A histidine sits on a helix of the chaperone modulatory protein CbpM, with two arginines on the next turns and hydrophobic side chains close by. This mix of charge and grease is part of the site addressed by a 67-residue helical minibinder. All structures and binding effects here are computed, not measured, and could be mistaken.

The target sequence: MTLTEEELIKTISRLTSDRLSDYLAAEIVIPEHSDRGLVYQSIDVARLELACELHEQYDMEADALSMMISLIDQMHGLRAELREVLGAVEAQPEPVRQQMIEVISTARLHRR

The starting binder: DKEDLIEYLKDILYVLKPLYKLQKKKVKRAIDNGDDEDEVDKLKDKAKKLGIYIKRVKKEIKELEAQ

Folding the sequences together gives this model.
């Protein structure tokens, strides 16, 4: 579930220590402190794989990558909050749920 | 957690699929325009690599969902 830097570099073949250093400085990933030292979560592997792919394919440098990853992280967070709100709506009795859906649909039709 | 990772991988696909579609269009335009063969090959390689990456992400999502 968590990976050390050594394990991370072995998992992501295109990742080097120098490139990881650049991505850490740009806060593309932020490791956690643990008994094993600094460790990375599975979601950090996904971030780093995307960063490596975009760098390789589009020559995207660390600053631009940081902006892209930040936007994806923000979208991810917003989608998680939306799922929580929709879960609360789904938990309501049928008449209330249907009324809420109707209000939301009307608001979306008037959005610019 | 696993659900959070699945959703993040879906967000990554949201970025990659339009990029892949655009890259395929660039390849077609380059062929239609009669562009240099080496340049066309570079564009094709980008499309191939994006497609492979998209397939890997989709496979990872399916494997996580099956757990």
């Amino acid at each position: 579930m968590t990976l050390t830097e050594e394990e991370l570099i072995k998992t992501i073949s295109r990742l080097t220590s120098d490139r990881l250093s650049d991505y850490l400085a740009a806060e593309i990933v932020i490791p956690e402190h643990s008994d094993r030292g600094l460790v990375y979560q599975s979601i950090d592997v996904a971030r780093l794989e995307l960063a490596c792919e975009l760098h390789e394919q589009y020559d995207m440098e660390a600053d631009a990558l940081s902006m892209m990853i930040s936007l994806i992280d923000q979208m991810h967070g917003l989608r998680a909050e939306l799922r929580e709100v929709l879960g609360a709506v789904e938990a309501q009795p049928e008449p209330v749920r249907q009324q809420m859906i109707e209000v939301i649909s009307t608001a979306r039709l008037h959005r610019r | 957690d696993k659900e959070d990772l699945i959703e993040y991988l879906k967000d990554i696909l949201y970025v990659l699929k339009p990029l892949y579609k655009l890259q395929k269009k660039k390849v077609k335009r380059a062929i239609d325009n009669g562009d240099d063969e080496d340049e066309v090959d570079k564009l094709k390689d980008k499309a191939k690599k994006l497609g492979i990456y998209i397939k890997r992400v989709k496979k990872e999502i399916k494997e996580l969902e099956a757990q």

The histidine is H76, and the arginines are R79 and R83. The binder's first helix runs past them, while its second lies along target L50, E53 and Q57. Each mutant is built on the best design so far, called the reference, and compared with it.

What's the likely effect of Y8R, I12L and L19R? A large predicted loss in binding. In the reference, binder Y8 nestles among target I43, A46, R47, I72, D73 and H76, while binder I12 touches target A46 and L50, and binder L19 meets target Y58. The mutant cannot be placed reliably. Putting arginines into two packing positions is a plausible cause, though I12L may contribute.

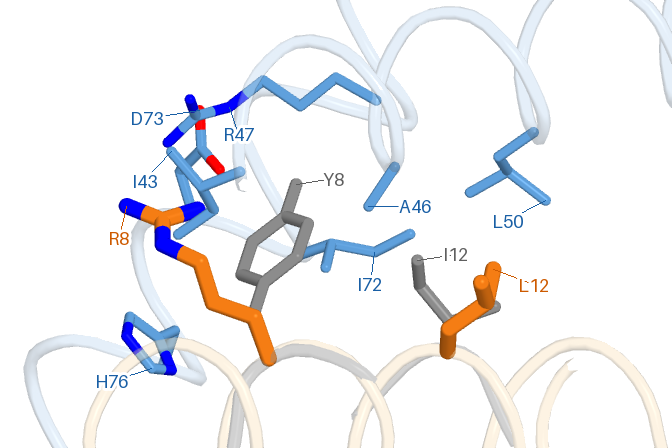
Y8R and I12L, overlaid on the earlier design's pose near target I43, L50, I72 and H76, with old side chains gray, new ones orange and target residues blue. Here and below, any dashes link polar atoms that lie close in one sampled model; a bond that most other predictions lack is treated as absent in the text.

How does the E7I and L50K mutant compare with the reference? Its predicted affinity falls short. Binder E7 forms salt bridges with target R79 and R83, whereas isoleucine only rests against H76 and R83. The new binder K50 hydrogen-bonds to target Q57, which the leucine only grazed, but binder K46 and K49 lose contacts there. Either change could be costly.

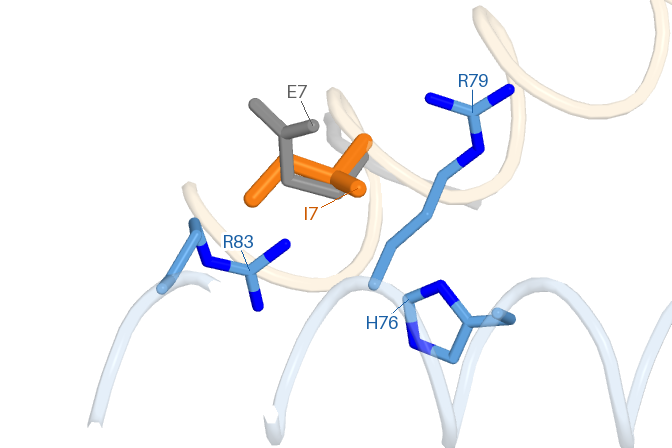
E7I beside target H76, R79 and R83.

Are L5Y, L16T and Y53N likely to hurt the interaction? Yes, probably severely. Binder L5 originally lies against target S42 and I43, and binder L16 brushes target L50. Binder Y53 covers target L50 and E53 and hydrogen-bonds to the former's backbone. No dependable bound arrangement emerges for the mutant, perhaps because two substantial side chains become small and polar while a third grows.

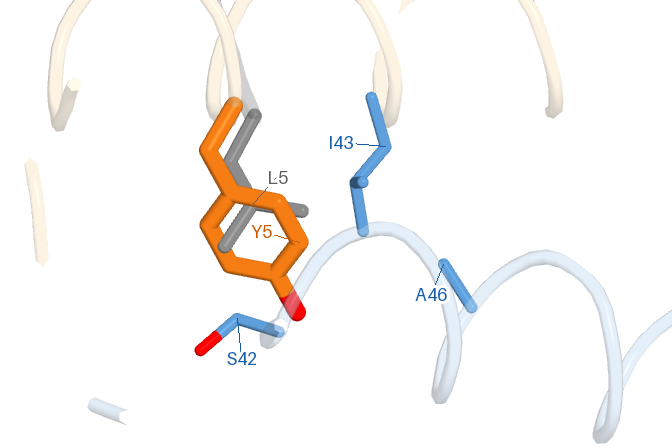
L5Y beside target S42, I43 and A46.

What should we expect from D4E and E7Q? Likely a loss in binding. Binder D4 hydrogen-bonds to target H76, but the longer glutamate leans on target I43 instead. Glutamine at binder position 7 can hydrogen-bond to target R83, yet forms neither salt bridge. Both mutations look conservative, but length and charge may each matter here.

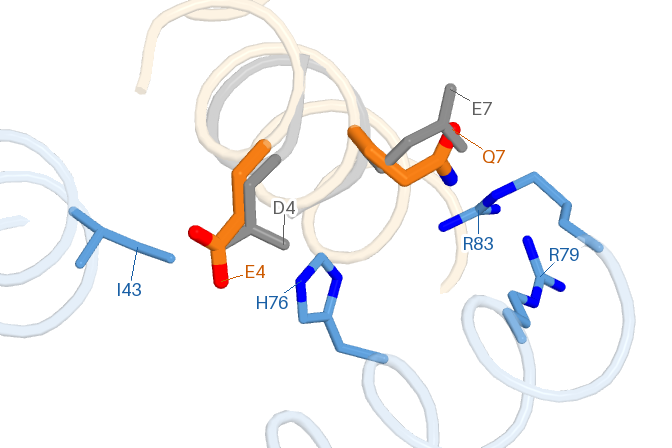
D4E and E7Q with target I43, H76, R79 and R83.

How does a binder with D1S, D11T and K46R measure up? It is predicted to outperform the reference, and takes its place. Binder T11 keeps the aspartate's packing against target M75, H76 and R79, trading a hydrogen bond to H76 and a salt bridge to R79 for a hydrogen bond to R79. Binder R46 keeps the lysine's bond to the target Q57 backbone and shifts its packing to target Y58. Position 1 makes no lasting contact either way, so the other two are likelier contributors.

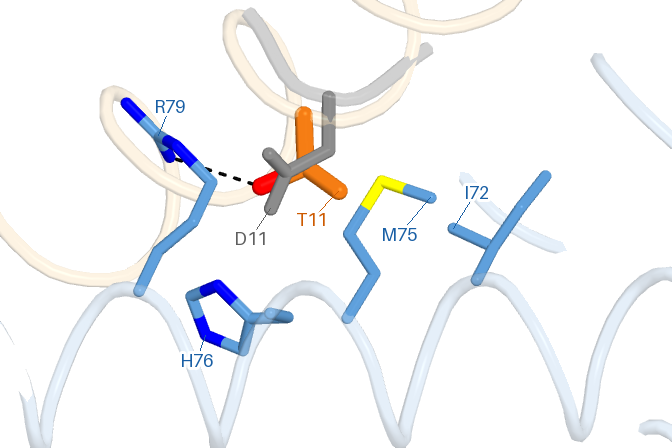
D11T among target I72, M75, H76 and R79.

Would K49N, I52K and Y53F weaken binding? No, it probably stays about the same, and the reference is kept. Binder N49 touches target Q57 as the lysine did, and position 52 stays off the interface. Binder F53 loses the tyrosine's hydrogen bond but still covers target L50 and E53, and adds E49. Extra packing, also seen at binder L16 and L50, may offset the missing bond.

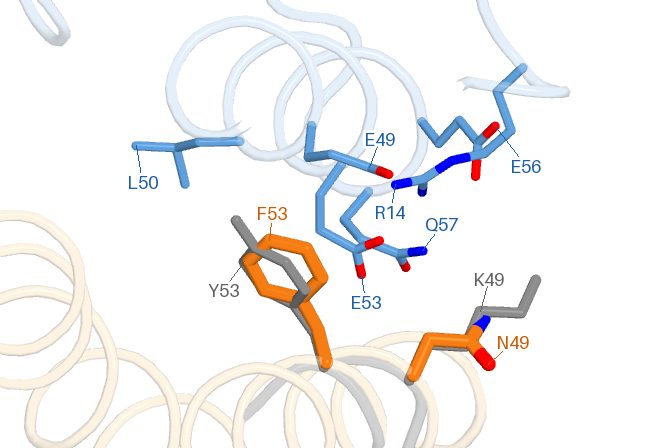
Y53F and K49N near target E49, L50, E53 and Q57.

What do I12L and R46K do to binding? They likely weaken it greatly. Binder L12 keeps target L50 and also reaches I72, while binder Y8 loses its hold on target D73. Back as lysine, binder position 46 only skims target Q57, and both it and binder L19 let go of target Y58. Leucine's different branching may disturb its neighbors, but its effect is entangled with the arginine's removal.

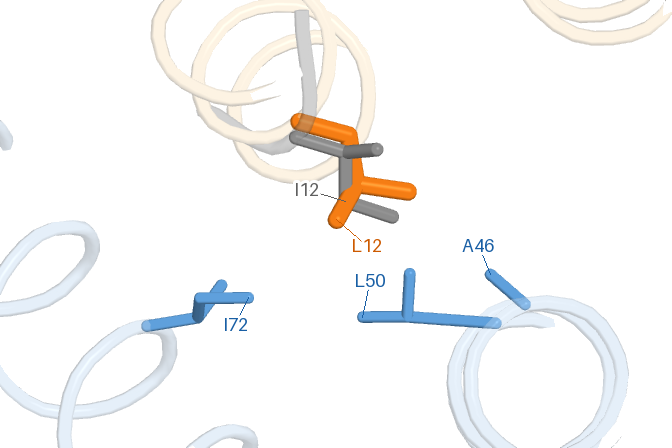
I12L beside target A46, L50 and I72.

Where does the L19M and K49N mutant stand against the reference? It comes out ahead in predicted affinity, and both mutations are carried forward. The partners are unchanged: binder position 19 meets target Y58, and position 49 meets target Q57. Binder L50 now also settles against Y58. Flexible methionine may allow a better fit around that ring, though the contacts explain little of the gain.

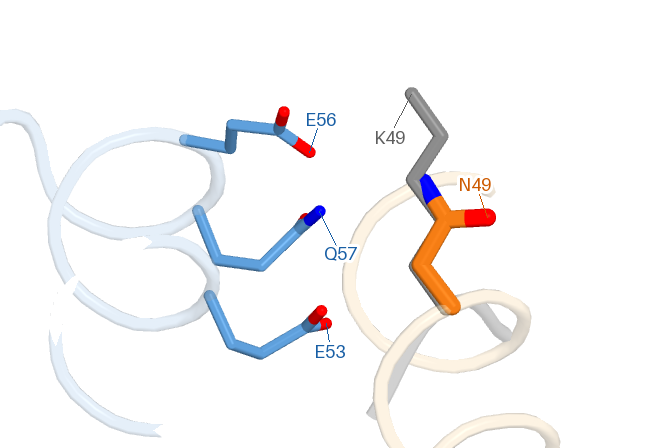
K49N near target E53, E56 and Q57.

Is there a cost to Q23M and Y53W? Yes, they likely hurt binding. Binder position 23 goes from grazing target Y58 to no stable contact. Binder W53 keeps target L50 and E53 and reaches L54, but lacks the tyrosine's backbone hydrogen bond. Binder R46 also loses its bond to target Q57 and its contact with Y58, suggesting that the bigger ring may shift the second helix.

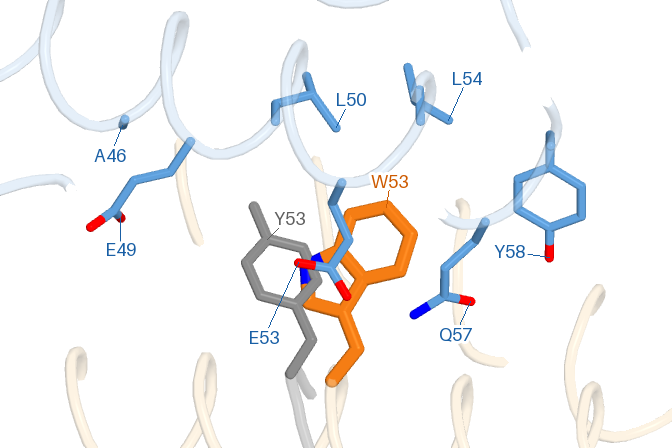
Y53W among target L50, E53, L54 and Y58.

What's the likely result of pairing E7Q with Y53F? Weaker predicted binding. Binder Q7 hydrogen-bonds to target R83 but gives up both salt bridges and a backbone hydrogen bond to target R79. Binder F53 again trades a hydrogen bond for contact with target E49. Since Y53F appeared in a mutant that held level, suspicion falls on the lost charge.

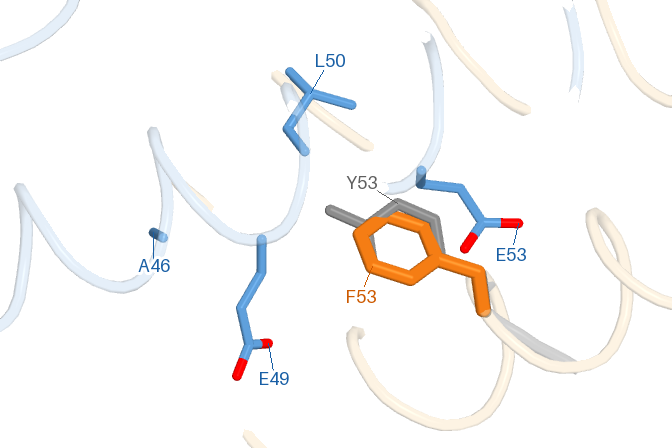
Y53F beside target A46, E49, L50 and E53.

How do I12T and Y14I fare against the reference? They beat it in computed affinity, making this the new reference. The smaller binder T12 still touches target L50, while binder position 14 moves from target M75 to R79. Further along, binder M19 gains a backbone hydrogen bond with target Y58, and binder R46 a salt bridge with target D59, although binder Y8 loses target D73. The binder may be settling differently, and neither mutation can take sole credit.

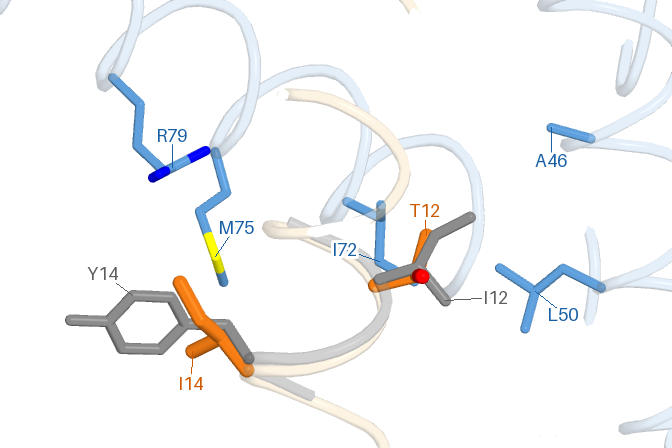
I12T and Y14I with target L50, I72, M75 and R79.

Are E7K and L16F likely to harm the interaction? Yes, the predicted damage is large, leaving no trustworthy model of the complex. Lysine puts a positive charge where binder E7 paired with target R79 and R83, so repulsion is a reasonable guess. Phenylalanine may also crowd the spot where binder L16 rested on target L50.

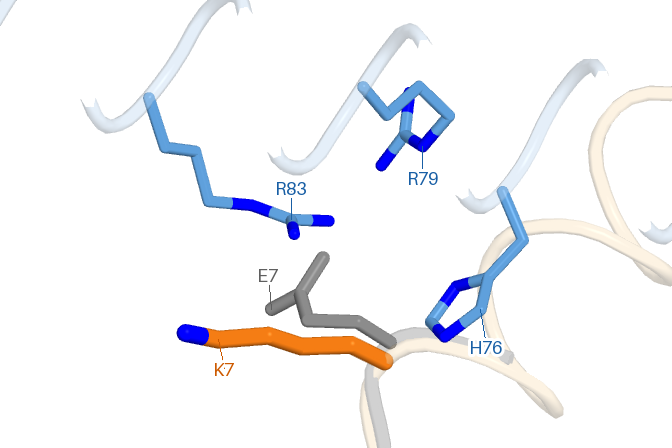
E7K near target H76, R79 and R83.

What happens with L9H and D45M? Likely a steep drop in binding. Before and after, binder position 9 scarcely reaches target A46, and position 45 scarcely reaches target Q57, so local contacts don't explain it. The losses lie elsewhere: binder V15 leaves target M75, and the recently gained bonds to target Y58 and D59 disappear.

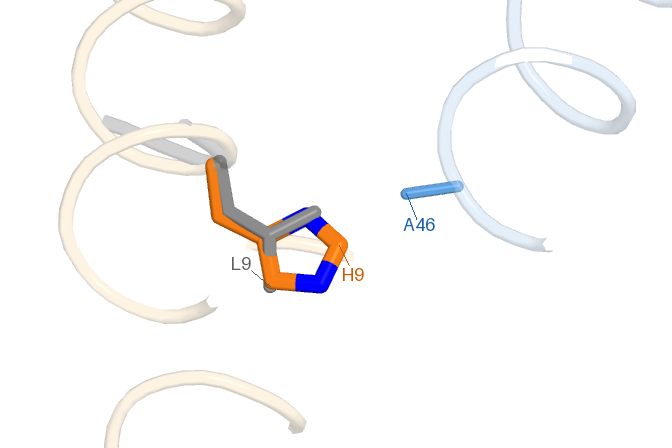
L9H beside target A46.

How does the L16E and L50M mutant compare? It falls far short in predicted affinity. Binder E16 still touches target L50, but brings a negative charge close to target E53, probably a poor exchange for leucine. Binder position 50 moves from target Y58 to Q57, and binder M19 loses its backbone bond to Y58, so both mutations may play a part.

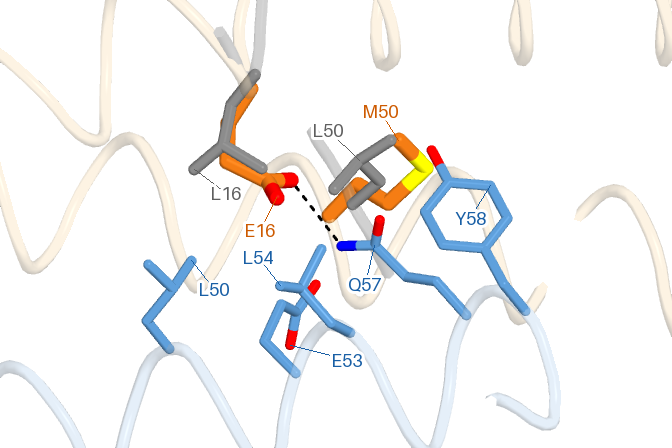
L16E and L50M among target L50, E53, Q57 and Y58.

Would E7W and V15I hurt binding? Yes, likely by a lot. Binder W7 lies against target R79 and R83 but cannot form the glutamate's salt bridges. Binder I15 touches target I72 and M75 just as valine did. Some new packing appears elsewhere, but apparently cannot make up for the lost polar links, which include those to target Y58 and D59.

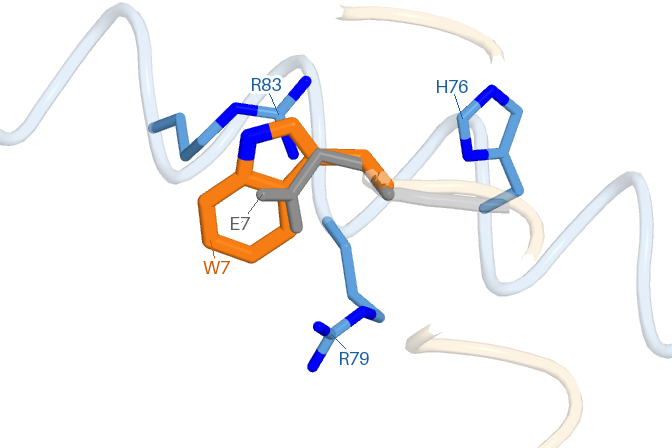
E7W with target H76, R79 and R83.

What's the likely effect of E7Y and L9P? A large expected loss, with no convincing placement on the target. Tyrosine removes the charge that binder E7 offered target R79 and R83. Binder L9 hardly touched target A46, but proline lacks the backbone hydrogen a helix needs and could distort the stretch carrying binder Y8.

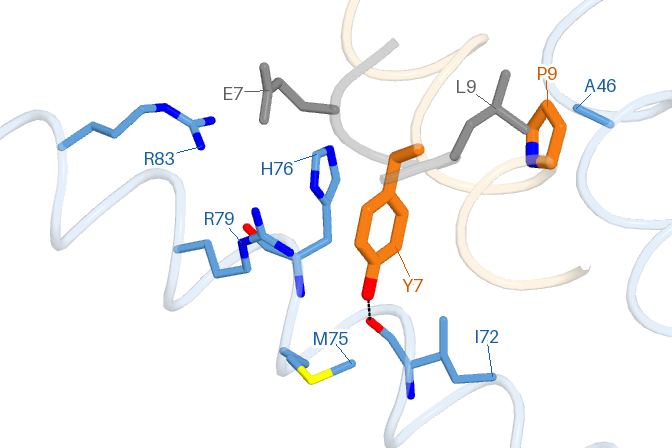
E7Y and L9P near target A46, H76, R79 and R83.

Where do L16N and R46P leave the binder? Far below the reference in modelled affinity. Binder N16 only skims target L50 and L54, where leucine sat against L50. Binder P46 makes a backbone hydrogen bond with target Q57 but forfeits the salt bridge to target D59. Lost hydrophobic contact, lost charge and a strained helix could all contribute.

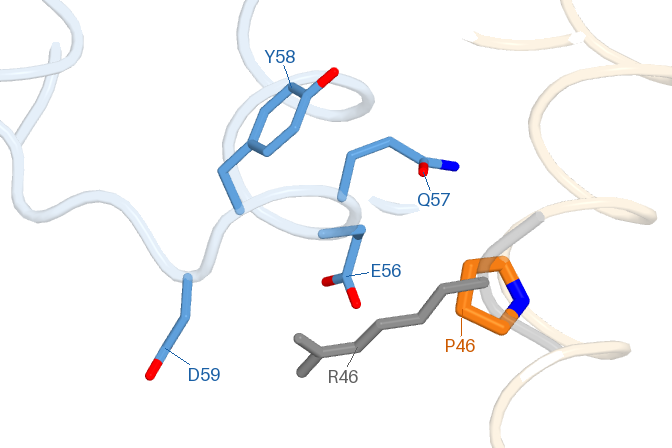
R46P beside target E56, Q57, Y58 and D59.

The best design overall carries D1S, D11T, I12T, Y14I, L19M, K46R and K49N. It is predicted to bind far better than the start, with a confidently modelled interface.

Its sequence: SKEDLIEYLKTTLIVLKPMYKLQKKKVKRAIDNGDDEDEVDKLKDRAKNLGIYIKRVKKEIKELEAQ

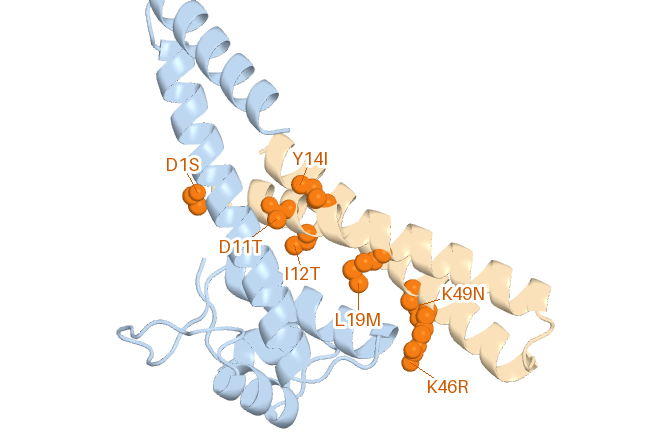
The whole final complex, with the target pale blue, the binder pale orange and side chains that differ from the start as orange spheres.

So what does CbpM want from a binder? Around target H76, the predictions favor glutamate at binder position 7 to pair with the two arginines: every mutant replacing it fares worse, though each carries another change too. Nearby, the favored design uses D4 to hydrogen-bond to the histidine, Y8 for broad aromatic packing, and the branched T11, I14 and V15 to cover the target helix from I72 to R79.

Over target L50, the predictions favor a small threonine at binder position 12, leucine at 16 and tyrosine at 53, where phenylalanine also seems tolerable. Around target Q57, Y58 and D59, they favor hydrophobic binder M19 and L50, polar N49 and a positive R46. These preferences come from combined mutations, so they are best read as a set. The predictions argue against charge at binder packing positions 8, 16 and 19, leucine at 12, tryptophan at 53 and proline in either helix, and against assuming that a residue with little target contact is free to change.